# Editing an antibody Fv against a Rap1a immunity protein domain

The target is a Rap1a immunity protein domain-containing protein from unclassified Hydrogenophilales.

Target sequence: MNIIKKTIAAIVIAAASMPTQAEFVTGNQLANDLRERAKYETGNGGLTYGAISSSGFISGVADFANDGKHVCFPEATTSGQVNAVVTKYVLDNPQDWNESAVDLVYMAIREAFPCKKKGAK

Starting Fv, with VH and VL each numbered sequentially: VH: QVQLVQSGAEMKKPGSSVKVSCKASGGSSSFYYIDWVRQAPGQGLEWMGGILLNRGTAKYAEKFQGRLTITADRATNTAYMELSSLRFEDTAIYYCARDDYSFLSRRGLTYWGQGTLVTVSS VL: DIVMTQSPLSLPVTPGEPASISCRSNQSDEDYEYRPPVNWYLQRPGQSPQVLIYFASNRAPGVPDRFSGSGSGTDFTLKISRVEAEDVGVYYCMQDFDGSATFGPGTKVDIK

Predicted complex (target, then binder):
Amino acid sequence: MNIIKKTIAAIVIAAASMPTQAEFVTGNQLANDLRERAKYETGNGGLTYGAISSSGFISGVADFANDGKHVCFPEATTSGQVNAVVTKYVLDNPQDWNESAVDLVYMAIREAFPCKKKGAK
Amino acid sequence: QVQLVQSGAEMKKPGSSVKVSCKASGGSSSFYYIDWVRQAPGQGLEWMGGILLNRGTAKYAEKFQGRLTITADRATNTAYMELSSLRFEDTAIYYCARDDYSFLSRRGLTYWGQGTLVTVSS
Amino acid sequence: DIVMTQSPLSLPVTPGEPASISCRSNQSDEDYEYRPPVNWYLQRPGQSPQVLIYFASNRAPGVPDRFSGSGSGTDFTLKISRVEAEDVGVYYCMQDFDGSATFGPGTKVDIK
Repeated sequence: MNIIKKTIAAIVIAAASMPTQAEFVTGNQLANDLRERAKYETGNGGLTYGAISSSGFISGVADFANDGKHVCFPEATTSGQVNAVVTKYVLDNPQDWNESAVDLVYMAIREAFPCKKKGAK
Repeated sequence: QVQLVQSGAEMKKPGSSVKVSCKASGGSSSFYYIDWVRQAPGQGLEWMGGILLNRGTAKYAEKFQGRLTITADRATNTAYMELSSLRFEDTAIYYCARDDYSFLSRRGLTYWGQGTLVTVSS
Repeated sequence: DIVMTQSPLSLPVTPGEPASISCRSNQSDEDYEYRPPVNWYLQRPGQSPQVLIYFASNRAPGVPDRFSGSGSGTDFTLKISRVEAEDVGVYYCMQDFDGSATFGPGTKVDIK
């Protein structure tokens, strides 16, 4: 299932009207949630609602992105592995926290689980 | 709104190099590819290569390996192609095109520059 | 080496008639973990190309309903249910594989 960004107008509009896309989770919000989860997992903080919900968000994006076109998960891939990959990407790349959370998750997944020519490494 | 503006037309001699720029403006994401596509007079479209802007990782069509270099400057949202050892058959319009590639807007090469005519003649 | 072919290479039409363009890839399903996406582009005379169809069958924003795409495996089709004068130009299919792509040779649609 493809989610398609809607554009306004059947006729070319020279001015200004870019479609506005609703964004429910920001990149900065996801990054904060993942930092809090990392603190909890090492005993350095309490468990927050955002930390709990971030795992479900990542898994949901991964399920939708699993299209066999740009993302190809190996058969043994687990949600825990996907969450770990995304967490590492986000926490290692603070320069990208201004991007949407969906795009951070997708970029991490696409980089880690690309579809490859058979026999390539 | 995304716009791609390319540098102006170039007149070049065989054996020289050309560098064409493509400045992207508008949009909210740095997660996109800039591809380079050329079109010789009266001919079809030919994909040359592309770059993932936020990583700076370039890929090249096999035909152009060795003489095509694609780079990007993320700070200015500008991609560059440099084609060396120019030949007469490199005379073409060179387009840049952006794959506005995000989770919600995967639509192929949706934004195209105006084209840059490169003429190779003695 | 991905090779895309198109048929026909030239397609004269009368306005109001349907048109159909075929695209074929030499890329075998067995060579890749997945089938690379196929997109369709229109280049009108004197203009930059524009995307019409992405992922074989999805119309790009602003593309009229008379355009439709279909196909799978190595064979893809673009259809125009009723050709209009503004549909004149060269139609290209393109197969894209993660930063690598190949265009077909193009199909010139022109008014007879």

All structures and outcomes here are computed predictions, and none has been tested in the laboratory.

## VH N to M at position 54, VL F to V at position 97

The first mutant combines N to M at VH position 54 with F to V at VL position 97, and it ranks lower than the starting design, our initial reference. VH N54, in CDR-H2, only grazes target D96 and M107, while VL F97, in CDR-L3, has no consistent contact. The mutant cannot be placed on the target with confidence, and these sparse contacts do not explain why. Both edits are dropped.

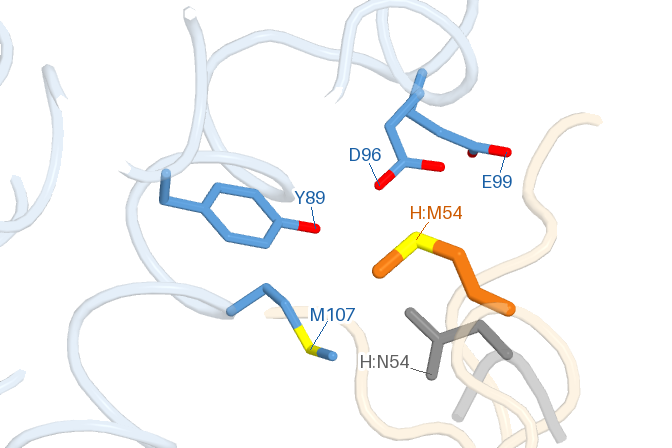
VH N to M at position 54 near target Y89, D96, E99 and M107, with the old side chain gray, the new one orange and target residues blue. Each close-up shows one of several predicted models, with close polar atoms joined by dashes; the text goes by what most predictions agree on, which may be fewer bonds.

## VH S to N at position 29, VH F to P at position 103

Pairing S to N at VH position 29 with F to P at VH position 103 is predicted to be harmful. In the reference, S29 of CDR-H1 hydrogen bonds to target E99. F103 of CDR-H3 rests against target F64, A65, V102 and Y106, and its backbone hydrogen bonds to target D103. Proline lacks both the large ring and a backbone NH, so it may disturb this fit, but the mutant has no reliable pose and either edit could be responsible. Neither is kept.

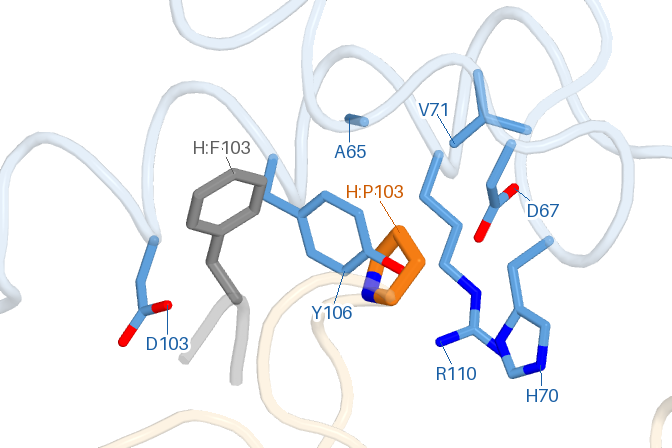
VH F to P at position 103, overlaid on the reference pose, with target residues including A65, D103 and Y106.

## VL P to F at position 37

With P to F at VL position 37, the modelled interaction gets stronger. The CDR-L1 proline only brushes target K69 and H70, whereas phenylalanine lies against K69, whose long hydrocarbon stem can suit an aromatic ring. Nearby, VL E33 gains contact with target C72, and VL R35 forms a backbone-to-backbone hydrogen bond with target G68, suggesting that the whole loop settles better. This mutant becomes the reference.

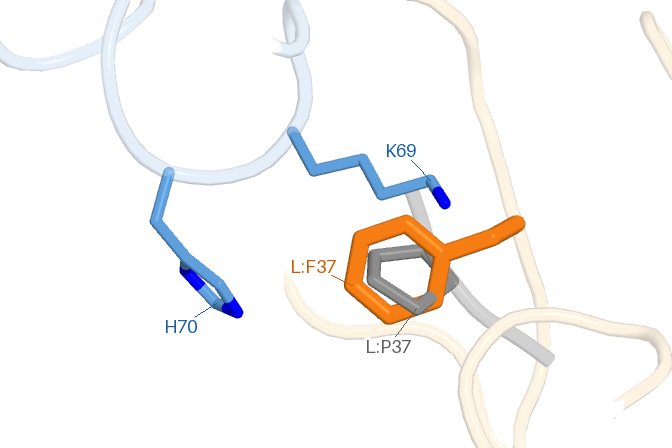
VL P to F at position 37 beside target K69 and H70.

## VH S to K at position 29, VL E to Q at position 30

A mutant carrying S to K at VH position 29 and E to Q at VL position 30 ranks far lower. Both original residues make hydrogen bonds: VH S29 to target E99, and the backbone of VL E30 to target K118. The edits also make the binder more positive, which might matter near that lysine. With no trustworthy pose, however, the cause remains open, and the reference stands.

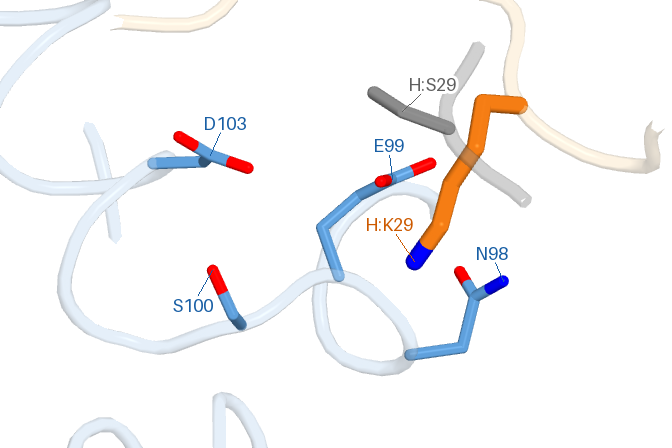
VH S to K at position 29, overlaid on the reference pose, near target N98, E99, S100 and D103.

## VL Y to R at position 34, VL R to S at position 35

Together, Y to R at VL position 34 and R to S at VL position 35 are predicted to be helpful. VL R34 retains the tyrosine's contacts with target K69 and C115 but not G68. VL S35 preserves the main-chain hydrogen bond to G68, which needs no particular side chain. Elsewhere, VH R55 loses contact with target Y89. These changes offer no clear reason for the gain. Both edits pass into the reference.

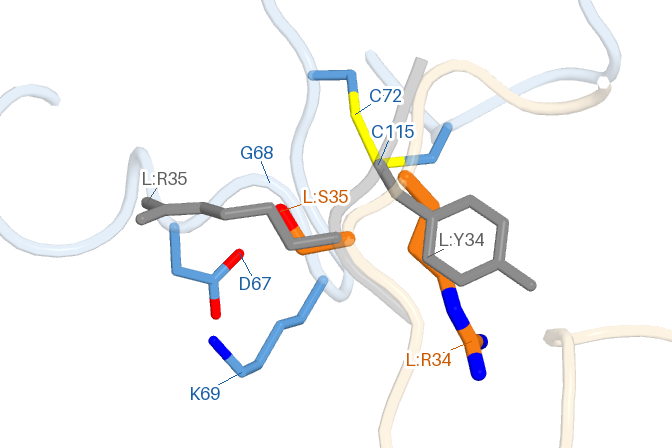
VL Y to R at position 34 and R to S at position 35, with target G68, K69 and C115 among the residues shown.

## VH S to G at position 30

The edit S to G at VH position 30 ranks higher. Glycine gives up the serine's side-chain hydrogen bond to target E99 but keeps the one from the backbone, and VH R55 regains contact with target Y89. The hydroxyl thus appears dispensable, and glycine's flexibility may let CDR-H1 sit more comfortably. The edit is retained.

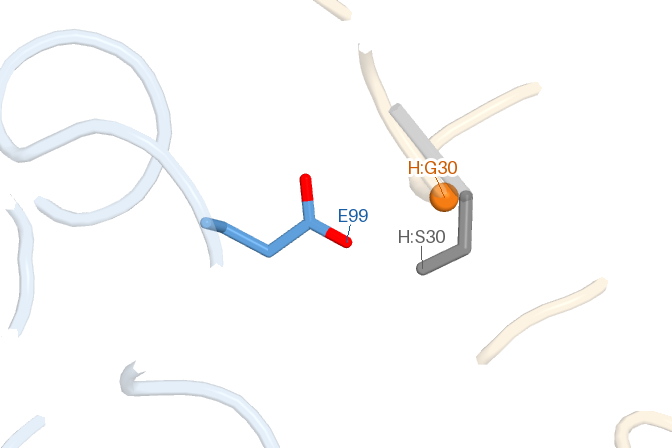
VH S to G at position 30 next to target E99.

## VH F to L at position 103, VH L to F at position 104

When F to L at VH position 103 accompanies L to F at VH position 104, the modelled interaction strengthens. VH L103 touches the same four target residues as before, F64, A65, V102 and Y106. Position 104, previously without a stable contact, now puts its ring against target F64 and V102. Broader coverage of this hydrophobic patch plausibly outweighs the loss of two hydrogen bonds, from the position 103 backbone to target D103 and from VH S29 to target E99. The pair joins the reference.

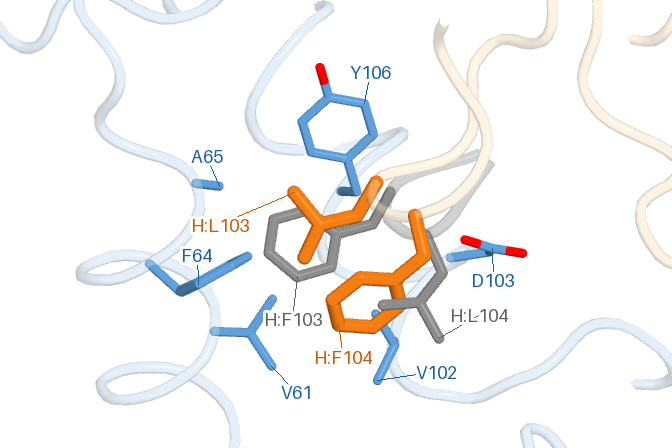
VH F to L at position 103 and L to F at position 104, with target residues including F64, A65, V102 and Y106.

## VH S to K at position 29

On its own, S to K at VH position 29 is predicted to be harmful. The serine now only skims target E99 and D103. Lysine forms a salt bridge with target E23, hydrogen bonds to the backbone of N98 and leans on E99. VH R55 also gains bonds to target Y89 and D96, although VH R106 loses its hydrogen bond to target Y106. The contacts do not readily explain the decline, a reminder that added interactions need not improve a design. Serine stays.

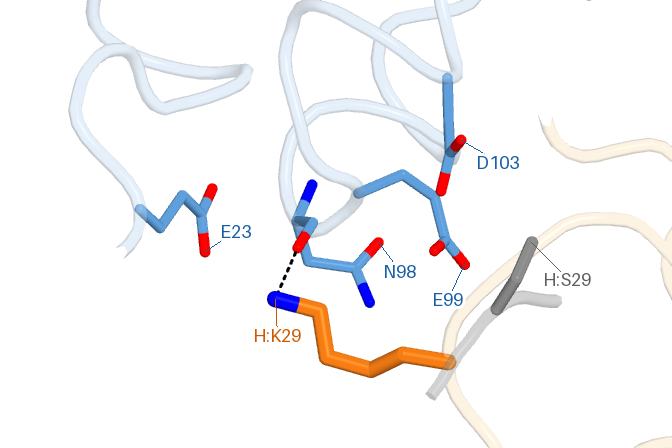
VH S to K at position 29 among target E23, N98, E99 and D103.

## VL F to L at position 97

Changing F to L at VL position 97 is predicted to be harmless, leaving the rank about level. The phenylalanine touches target K117 in the current reference. Leucine loses that contact, and the backbone hydrogen bond from VL E30 to target K118 also disappears, so both seem to contribute little. With nothing gained, the reference is unchanged.

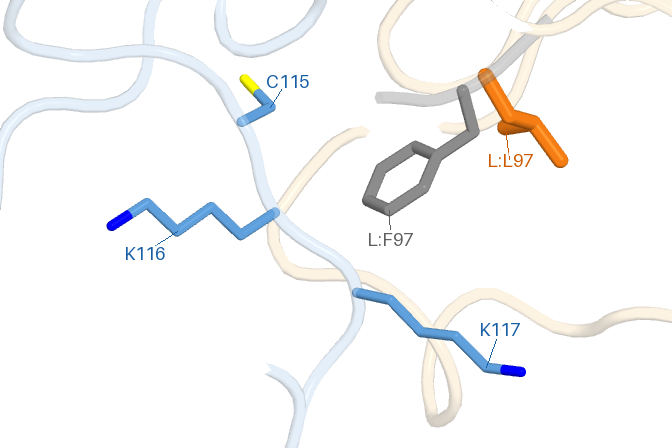
VL F to L at position 97 near target C115, K116 and K117.

## VH R to D at position 55

With R to D at VH position 55, the modelled interaction gets much weaker. This CDR-H2 arginine hydrogen bonds to target N93 and forms a salt bridge with E111, and the aspartate mutant has no dependable pose. A short, negative side chain probably both forfeits these bonds and repels the glutamate. Arginine remains.

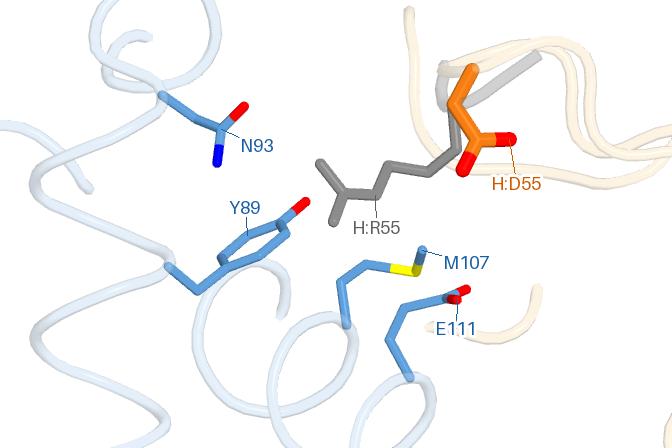
VH R to D at position 55 with target Y89, N93, M107 and E111.

## VH Y to V at position 101, VH R to E at position 107, VL S to D at position 35

This mutant combines Y to V at VH position 101, R to E at VH position 107 and S to D at VL position 35, and it ranks higher. VH V101 keeps the tyrosine's contacts with target M107 and R110, adds Y106, and loses a hydrogen bond to the E111 backbone. VH position 107 makes no lasting contact in either form. VL D35 keeps the backbone bond to target G68 and now lies against K69, forming a salt bridge with it.

There are costs: VH S102 and R106 lose hydrogen bonds to target D103 and Y106 respectively, and VH F104 leaves target F64. Compact packing and charge pairing could both help, but their effects cannot be separated. All three edits are carried forward.

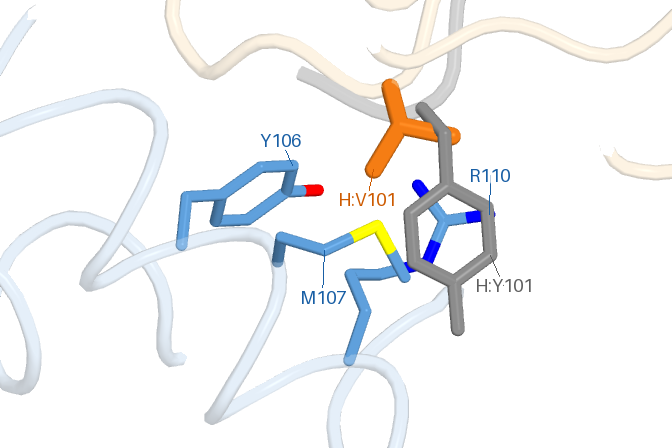
VH Y to V at position 101 beside target Y106, M107 and R110, with the earlier binder overlaid on the new pose.

## VH V to Q at position 101, S to H at position 102, L to H at position 103

Three VH edits, V to Q at position 101, S to H at position 102 and L to H at position 103, are together predicted to be very harmful. VH Q101 hydrogen bonds to target R110 but loses Y106, and VH H102 settles against target D103. VH H103 hardly reaches target Y106 and abandons F64 and A65.

The pose moves. VH R55 trades target E111 for Y89 and D96, while the salt bridges from VH R106 to target D67 and from VL D35 to target K69 break. These more polar side chains appear to be a poor match for the hydrophobic patch, and the mutant is discarded.

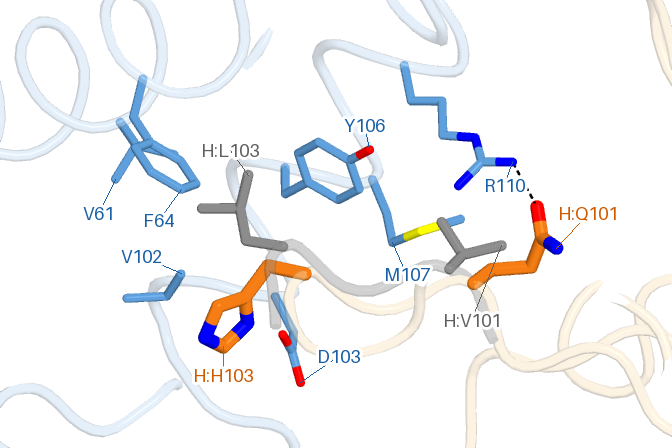
VH V to Q at position 101 and L to H at position 103, with target residues including F64, Y106, M107 and R110.

## VH N to Y at position 54, VH V to K at position 101, VL F to W at position 97

Combining N to Y at VH position 54, V to K at VH position 101 and F to W at VL position 97 makes the modelled interaction far weaker. VH Y54 rests on target M107, which asparagine only grazed, and VL position 97 has no persistent contact before or after. VH K101 loses target Y106 and brings a positive charge close to R110. Although VH F104 and VL E33 and R34 gain contacts, VL D35 loses its bonds to target G68 and K69. Charge repulsion is a plausible contributor, but no edit is isolated, and none is adopted.

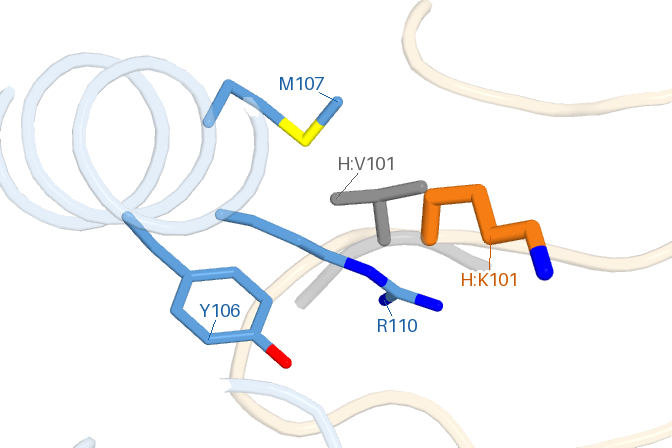
VH V to K at position 101 near target Y106, M107 and R110.

## VH L to V at position 103, VH F to Y at position 104

The pair L to V at VH position 103 and F to Y at VH position 104 is predicted to be harmless, with a similar rank. Valine holds on to target F64 and Y106, though not A65, and tyrosine meets target V102 as phenylalanine did. The patch seems to tolerate modest changes that preserve nonpolar packing. The reference stays as it is.

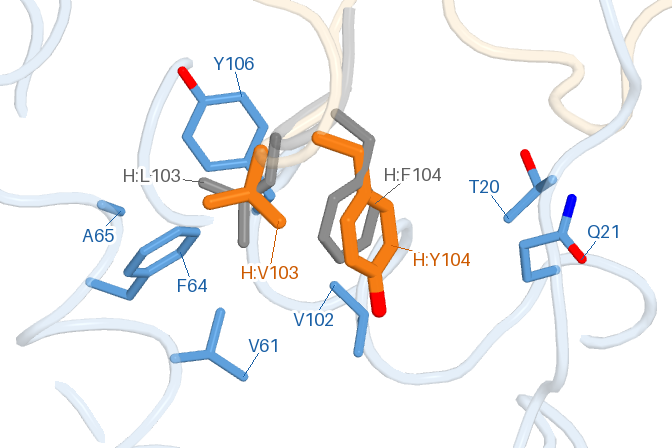
VH L to V at position 103 and F to Y at position 104, with target residues including F64, A65, V102 and Y106.

## What the predictions favor

The best design ranks far higher than the start and has a confidently modelled interface. Its edited positions are VH G30, V101, L103, F104 and E107, and VL R34, D35 and F37.

Final sequence: VH: QVQLVQSGAEMKKPGSSVKVSCKASGGSSGFYYIDWVRQAPGQGLEWMGGILLNRGTAKYAEKFQGRLTITADRATNTAYMELSSLRFEDTAIYYCARDDVSLFSREGLTYWGQGTLVTVSS VL: DIVMTQSPLSLPVTPGEPASISCRSNQSDEDYERDPFVNWYLQRPGQSPQVLIYFASNRAPGVPDRFSGSGSGTDFTLKISRVEAEDVGVYYCMQDFDGSATFGPGTKVDIK

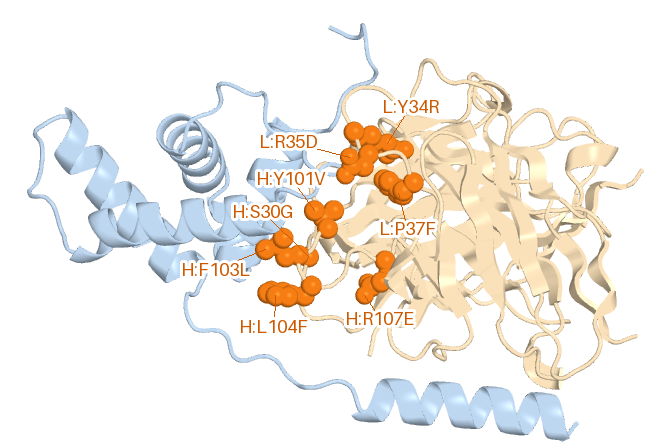
The final complex, with the target pale blue, the binder pale orange and side chains that differ from the start as orange spheres.

The predictions favor nonpolar CDR-H3 packing on the target's helices: a compact side chain at VH 101 against Y106, M107 and R110, a hydrophobic one at VH 103 against F64 and Y106, and an aromatic ring at VH 104 against V102. In CDR-H1, they favor glycine at VH 30, whose backbone bonds to target E99, beside F31, which remains against target L104 and M107 but was never varied.

Around this core, opposite charges pair up. VH R55 meets target E111, with the clearest support from a single edit, while the unvaried VH R74 and R106 meet target D96 and D67. CDR-L1 makes backbone bonds to target G68 and K116, and target K69 suits an aromatic ring at VL 37 and probably an acid at VL 35.

The predictions argue against an acid at VH 55 and lysine at VH 29. Less certainly, because these edits came in groups, they also advise avoiding glutamine or lysine at VH 101 and proline or histidine at VH 103.